# Fitting a minibinder to a bacterial nucleoside deaminase

This site on a bacterial nucleoside deaminase posed a problem of mixed chemistry. Exposed leucine, isoleucine and proline side chains lay among glutamates and open loops, so a binder had to cover hydrocarbon without leaving buried polar groups unpaired.

Target sequence: MKRSTEFNNFFMEEALKQAQLALDENEIPVGAIIVNRITNKVIAKAHNIVEKTKNPILHAEIVAINQSCQILSSKNLSDCDMYVTLEPCVIVKAVKLCYSKECTNGVIQFL

Starting binder: DKEKIIDQMLSAIENPSKDVLKDVKKLKKIAKKFKKSMSKDEAREKADYLFDLIEKYRNSPDFSKYEREFMTAQQMRTMLLIFVKQ

Predicted complex (target, then binder):
């Protein structure tokens, strides 16, 4: 029987697929998915591109947030959740504090 | 490549906080074993162990001291899970 917090959620599995893509590109394997929690539609999928871009802040989370803001034409992600294979590092914590009230097991609720 | 990525992960925890030396030792052992050879059954076991370690750090009042170790444990667990699902 799997632990309740393993990657068995559909969106966490999608995030893991993005982490696999990062690994295939010789990046540390981090994947992120942003989902509209009302419609259950995926807004953005992203993975680490730090080495590819030589930009140390282009972690999966930031790439996914940037893509979602562009797609929605808005800085407001309050209807969205982010599913990420890696809970935020120091840099991404600053972004999380600006957007999130809750982060549990790699799921970040934007408010 | 897998070995290069694991070496990058390990470099982040070269100088661990004294409070977590035992945990880092185990994390390094898992990473080094995975570099050499690991069955999918062993990878599942180690992923479960790393899950528990990650929960421990997430709930620690001293979390800021272990941030690098917390991140590395999650990265290593993600690598194990990718391998298991292949």
């Amino acid at each position: 029987m799997k632990r309740s917090t393993e990657f068995n959620n559909f969106f966490m599995e999608e995030a893991l697929k993005q982490a696999q893509l990062a690994l295939d590109e010789n990046e540390i394997p981090v994947g992120a998915i942003i989902v509209n929690r009302i419609t259950n539609k995926v807004i953005a999928k992203a993975h680490n591109i730090v080495e590819k871009t030589k930009n140390p802040i282009l972690h999966a989370e930031i790439v996914a947030i940037n893509q979602s803001c562009q797609i929605l034409s808005s800085k407001n992600l309050s209807d969205c959740d982010m599913y990420v294979t890696l809970e935020p590092c120091v840099i991404v914590k600053a972004v999380k504090l600006c957007y999130s009230k809750e982060c549990t097991n790699g799921v970040i609720q934007f408010l | 490549d897998k070995e290069k990525i694991i070496d990058q992960m390990l470099s982040a925890i070269e100088n661990p906080s004294k409070d977590v030396l035992k945990d880092v030792k185990k994390l390094k052992k898992i990473a080094k074993k995975f570099k050499k050879s690991m069955s999918k059954d062993e990878a599942r076991e180690k992923a479960d162990y790393l899950f528990d370690l990650i929960e421990k750090y997430r709930n620690s009042p001293d979390f800021s001291k272990y941030e690098r170790e917390f991140m590395t444990a999650q990265q290593m667990r993600t690598m194990l899970l990718i391998f298991v699902k292949q």

The 86-residue binder approached mainly through helix 4, assisted by helices 1 and 3. All structures and binding outcomes here were predicted, with no experimental measurements behind them. Each variant was built on and compared with the template, the leading design at that point.

## 1. I5V and M71T

Binder Ile5, in helix 1, lay against target Leu23, Asn26, Glu27 and Ile28; Met71, in helix 4, met target Leu86 and Cys89. The variant ranked better and became the template. Val5 kept the same partners and Thr71 kept Leu86, so smaller side chains apparently sufficed, though neither could be credited alone.

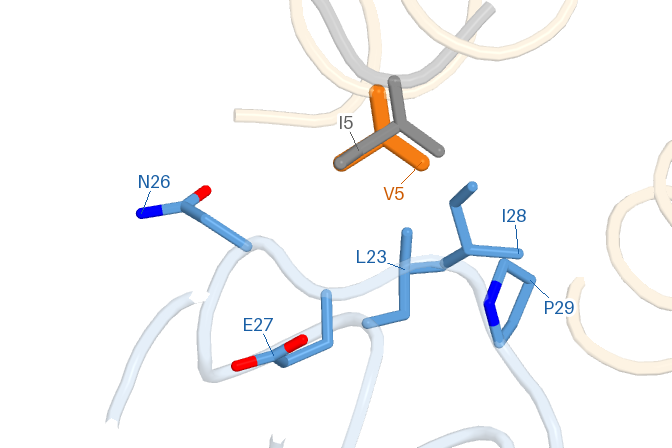
I5V near target Leu23 and Asn26 to Pro29, with the old side chain gray, the new orange and the target blue. In every panel, a dashed line is a polar contact in that particular model; the text goes by what most predictions agree on, which may be fewer bonds.

## 2. R58N and L81Y

Arg58, in helix 3, formed a salt bridge with target Glu87, and Leu81, in helix 4, touched target Leu16. The predicted effect was negative. Tyr81 additionally reached target Ser4 and Phe7, but the short, neutral Asn58 gave up the bridge, perhaps outweighing that gain.

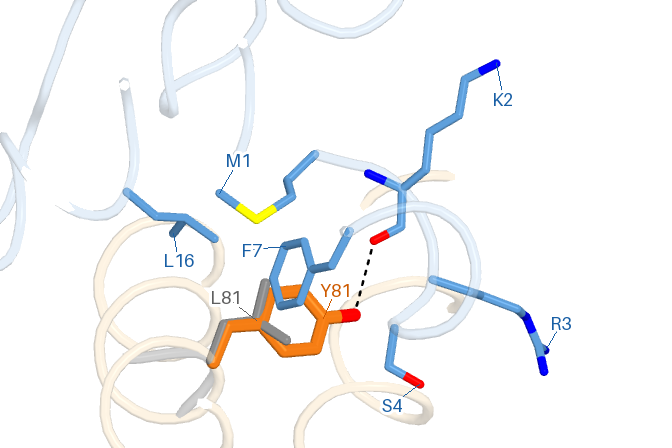
L81Y with target Met1 to Ser4, Phe7 and Leu16.

## 3. R58N and L81F

The same salt bridge and leucine contact were altered, now with phenylalanine at 81. This also ranked worse. Phe81 met target Ser4 and Leu16, while Asn58 was disengaged. The shared loss of arginine was a plausible cause, but so was an aromatic ring at 81.

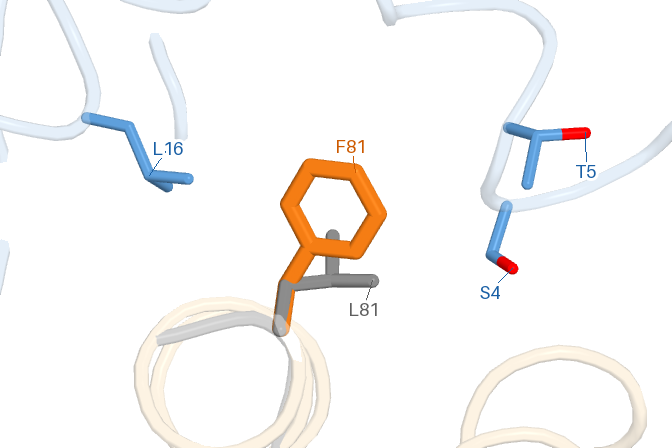
L81F with target Ser4, Thr5 and Leu16, the old binder superposed on the new pose.

## 4. D1T and V5Q

Asp1 hydrogen-bonded through its backbone to target Asn26, and Val5 covered the patch around target Ile28. The modelled interface deteriorated. Thr1 preserved the bond, but Gln5 retained only target Leu23, and binder Gln8 and Met9 left Ile28. A flexible amide probably suited this hydrophobic patch poorly.

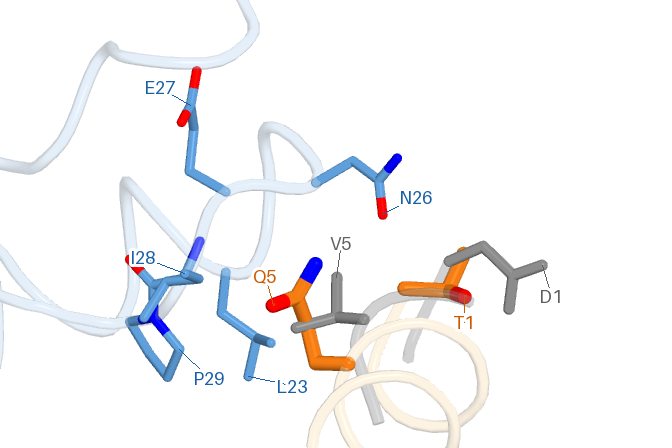
V5Q and D1T near target Leu23 and Asn26 to Pro29.

## 5. E67Y, Q74L and K85N

Along helix 4, Glu67 paired with target Lys93, and Lys85 with target Glu13 while touching Leu16. Gln74 lay over target Leu86 and Glu87, hydrogen-bonding to the latter's backbone. The variant ranked far worse and could not be placed reliably. Removing these polar anchors together may have left too little to orient the helix.

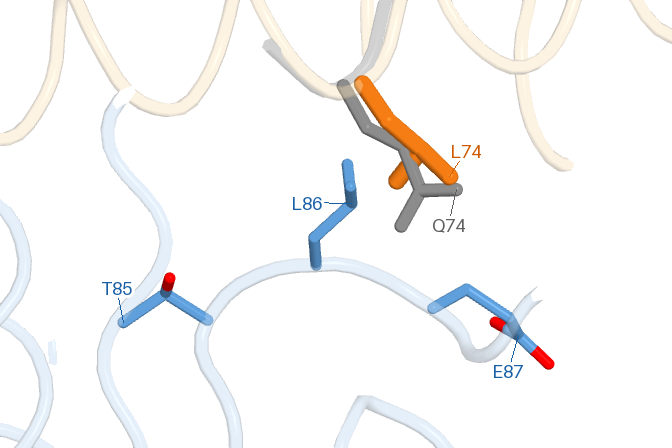
Q74L beside target Thr85, Leu86 and Glu87.

## 6. E67L and M79Y

Glu67 supplied the bridge to target Lys93, and Met79, in helix 4, contacted target Leu23 and Pro29. The pair was computed to be strongly unfavorable. Leu67 only grazed target Pro88; Tyr79 kept both partners, but binder Leu81 lost target Leu16. Either the missing charge or the bulky ring could have been responsible.

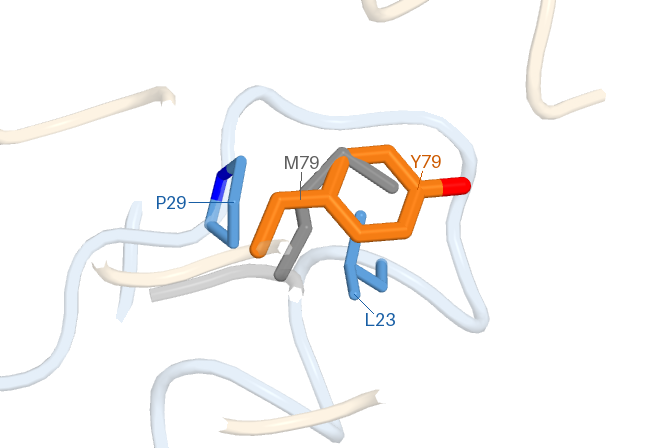
M79Y against target Leu23 and Pro29.

## 7. Q8E and T78V

Gln8, in helix 1, touched target Ile28 and hydrogen-bonded to target Glu51; Thr78, in helix 4, rested on target Pro29. The changes were expected to reduce affinity. Val78 added a contact with target Thr85, but Glu8 put a negative charge beside Glu51, making repulsion the likelier explanation.

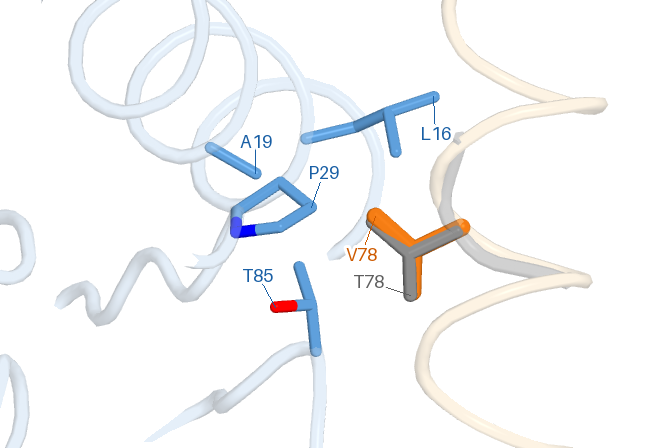
T78V among target Leu16, Ala19, Pro29 and Thr85.

## 8. D1L, V84I and K85R

Asp1 had its backbone bond to target Asn26, Val84 had no lasting partner, and Lys85 engaged target Glu13 and Leu16. The modelled interface improved, and all three changes entered the template. Leu1 lost the bond and Ile84 merely brushed target Thr5. Arg85 kept lysine's partners and added a hydrogen bond to the Thr5 backbone, so its branched guanidinium group was a plausible source of the gain.

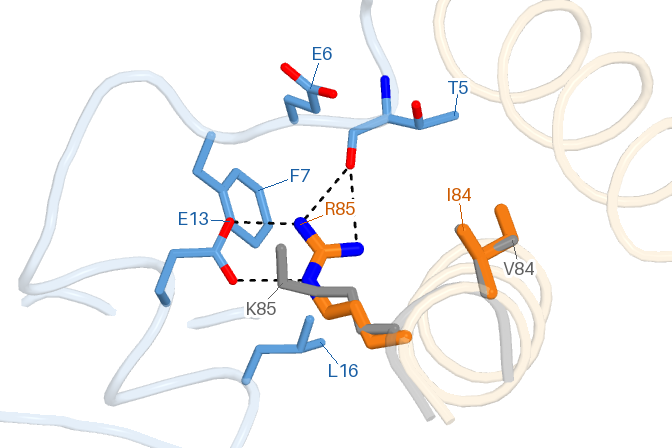
K85R and V84I with target Thr5, Glu6, Phe7, Glu13 and Leu16.

## 9. L1S and Q8R

Leu1 was free of the target, while Gln8 still met target Ile28 and Glu51. The predicted effect was positive, and this became the template. Ser1 restored the backbone bond to target Asn26, and Arg8 bonded to that residue's backbone while forming a salt bridge with Glu51. Together with the Q8E variant, this suggested a preference for positive charge here.

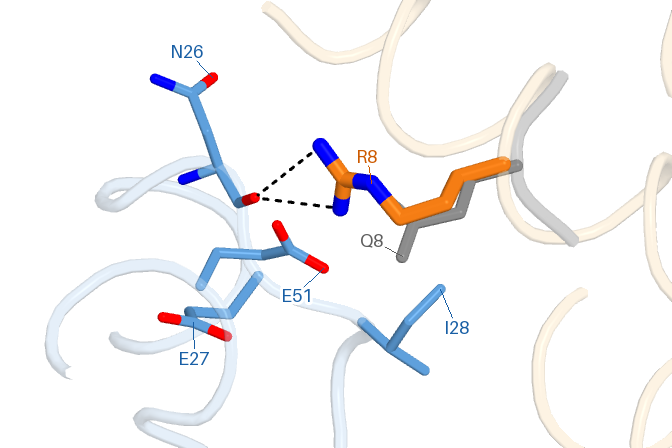
Q8R with target Asn26, Glu27, Ile28 and Glu51.

## 10. D62E and F83H

Neither Asp62, in a loop, nor Phe83, in helix 4, engaged the target consistently. The variant ranked worse. The replacements also stayed clear, yet binder Asp48, Phe51 and Arg77 all lost target Ser4. Local contacts did not explain that shift.

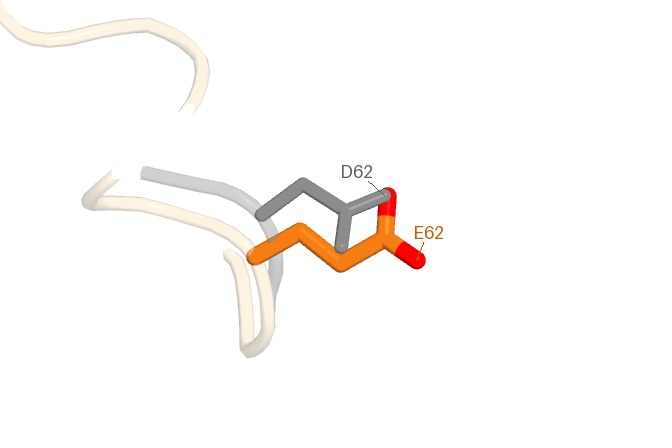
D62E, with no target residue near enough to draw.

## 11. F70Y and R77Y

In helix 4, Phe70 lay across target Glu87 and Pro88, and Arg77 hydrogen-bonded to the backbone of target Ser4. The result was computed to be unfavorable. Tyr77 preserved that bond, while Tyr70 traded its packing for a hydrogen bond to Glu87, possibly a poor exchange.

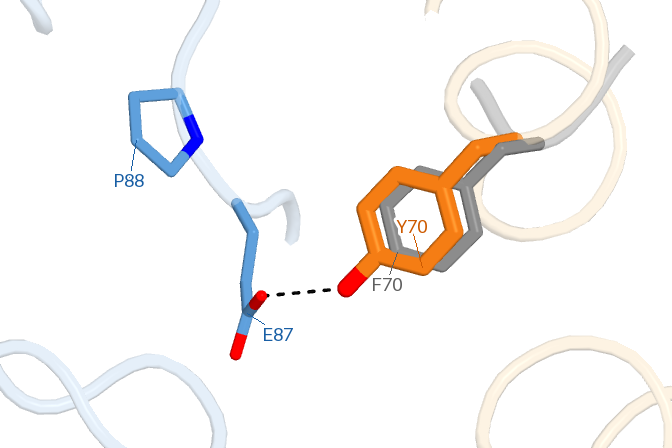
F70Y beside target Glu87 and Pro88.

## 12. R77Q and R85E

Arg77 held the backbone of target Ser4, and Arg85 engaged target Thr5, Glu13 and Leu16. The modelled interface deteriorated sharply. Gln77 lost its hold, and Glu85 only skimmed Leu16. Charge reversal near Glu13 and release of the target's N-terminal loop probably both contributed.

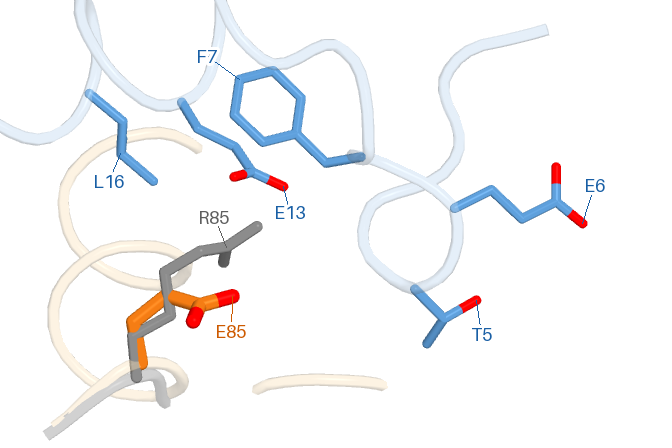
R85E with target Thr5, Glu6, Phe7, Glu13 and Leu16.

## 13. F70W, M76F and F83H

Phe70 covered target Glu87 and Pro88, whereas its helix 4 neighbors Met76 and Phe83 had no regular target partners. The predicted effect was about neutral, and the template stayed. Trp70 met target Glu87 and Cys89, suggesting room for a larger ring; Phe76 and His83 remained uninvolved.

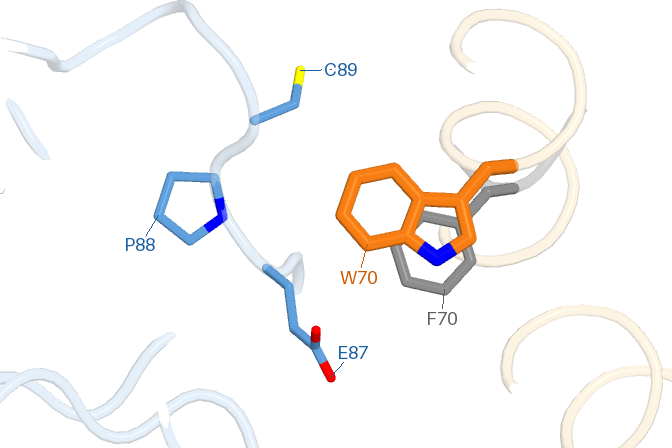
F70W with target Glu87, Pro88 and Cys89.

## 14. R44N and I82T

Arg44, in helix 3, grazed target Thr5; Ile82, in helix 4, nestled against target Leu16, Ala19 and Gln20. The changes were expected to reduce affinity greatly. Asn44 made no lasting contact, and the binder let go of target Ser4. Thr82 hydrogen-bonded to Gln20 but lost Ala19, and the bond probably could not replace hydrophobic burial.

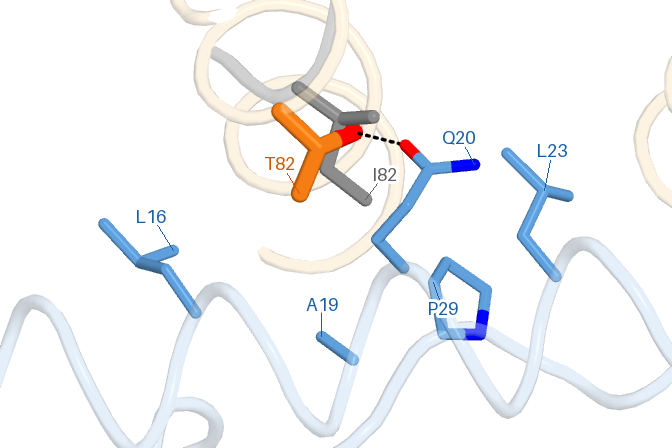
I82T among target Leu16, Ala19, Gln20, Leu23 and Pro29.

## 15. A47N, F70L and I82F

Ala47, in helix 3, brushed target Ser4 and Thr5, Phe70 covered target Glu87 and Pro88, and Ile82 sat by target Ala19. The variant ranked far worse. The binder adopted another pose, with Asn47 near target Gln20, Leu70 on target Asn9, and Phe82 on target Ile28, Pro29 and Leu86. Phenylalanine may have overfilled the original niche, though it was not tested alone.

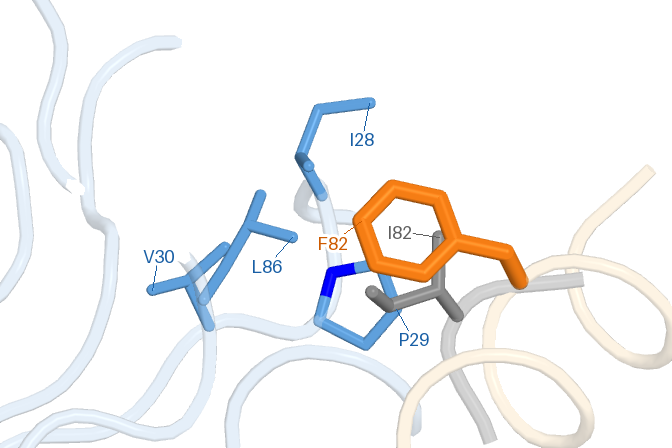
I82F with target Ile28, Pro29, Val30 and Leu86, the old binder superposed on the new pose.

## 16. R44K and I82N

Arg44 lay at the fringe near target Thr5, and Ile82 against target Leu16, Ala19 and Gln20. The predicted effect was strongly negative, and no dependable binding arrangement emerged. Since R44K was conservative, the polar Asn82 was the stronger suspect.

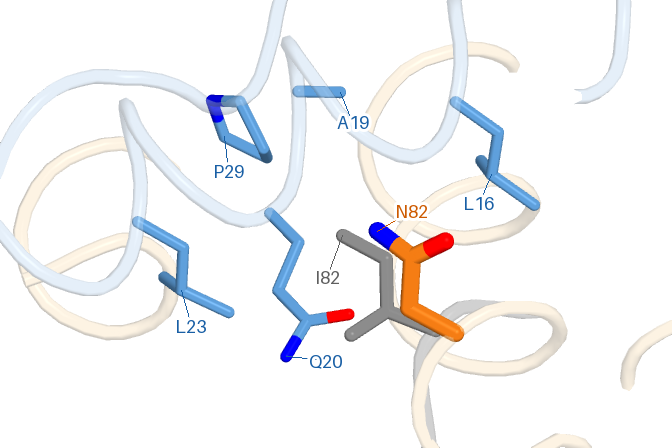
I82N with target Leu16, Ala19, Gln20, Leu23 and Pro29, the variant superposed on the earlier pose.

## 17. S1D and V20T

Ser1 made a backbone bond to target Asn26, and binder Val20 occupied a loop outside the interface. The ranking was essentially unchanged, so the template was kept. Thr20 stayed clear and Asp1 retained the bond, as might be expected of a main-chain interaction.

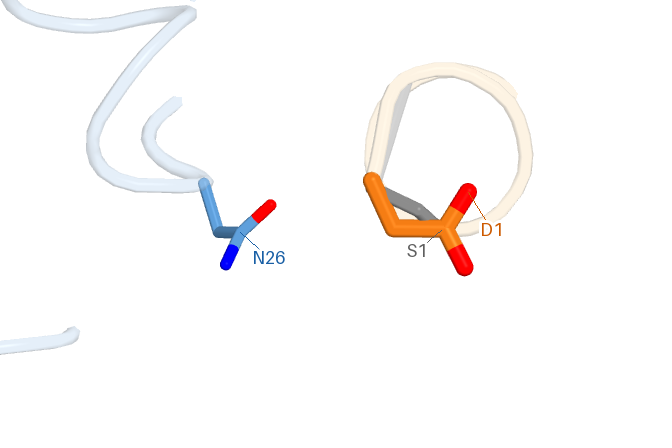
S1D beside target Asn26.

## 18. R44L, R58Y and Q74I

Arg44 skimmed target Thr5, Arg58 paired with target Glu87, and Gln74 bonded to Glu87's backbone. The combination was computed to be highly unfavorable. Leu44 brushed target Lys2, Tyr58 met target Pro88, and Ile74 kept glutamine's packing without its bond. Stripping Glu87 of these polar partners was the probable cost.

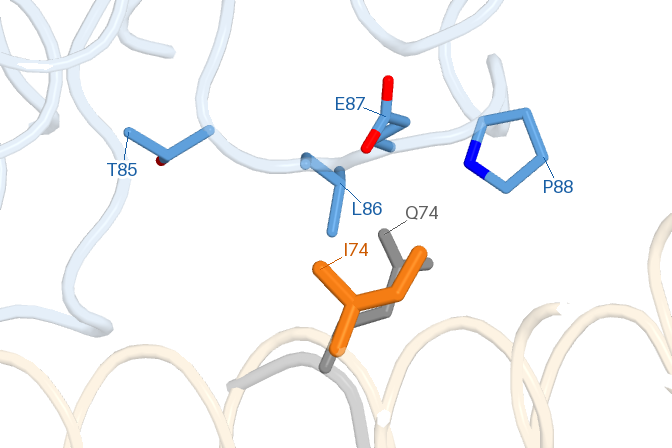
Q74I with target Thr85 to Pro88.

## What the predictions favored

Variant 9 was the best overall, ranking far better than the start with a confidently modelled interface. It carried D1S, I5V, Q8R, M71T, V84I and K85R.

Final binder: SKEKVIDRMLSAIENPSKDVLKDVKKLKKIAKKFKKSMSKDEAREKADYLFDLIEKYRNSPDFSKYEREFTTAQQMRTMLLIFIRQ

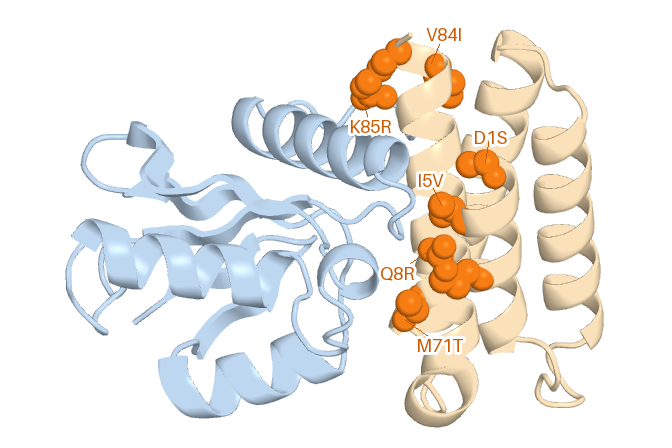
The final complex, with the target pale blue, the binder pale orange and side chains that differ from the start as orange spheres.

Because changes always came in groups, individual preferences remained inferences. The predictions favored moderately sized aliphatic side chains on the hydrophobic surface: binder Val5 over target Ile28, Leu81 against target Leu16, and Ile82 by target Ala19. Binder Thr78 and Met79 covered target Pro29, and phenylalanine, or perhaps tryptophan, suited binder position 70.

Around that core, they favored complementary charges, with binder Arg8, Arg58 and Arg85 facing target Glu51, Glu87 and Glu13 respectively, and binder Glu67 facing target Lys93. Binder Gln74 and Arg77 supplied hydrogen bonds to exposed loop backbone. The features to avoid, on these predictions, were acids at binder positions 8 and 85, polar residues at 5 and 82, aromatic bulk at 81 and 82, and trading salt bridges or backbone bonds for hydrophobic contact.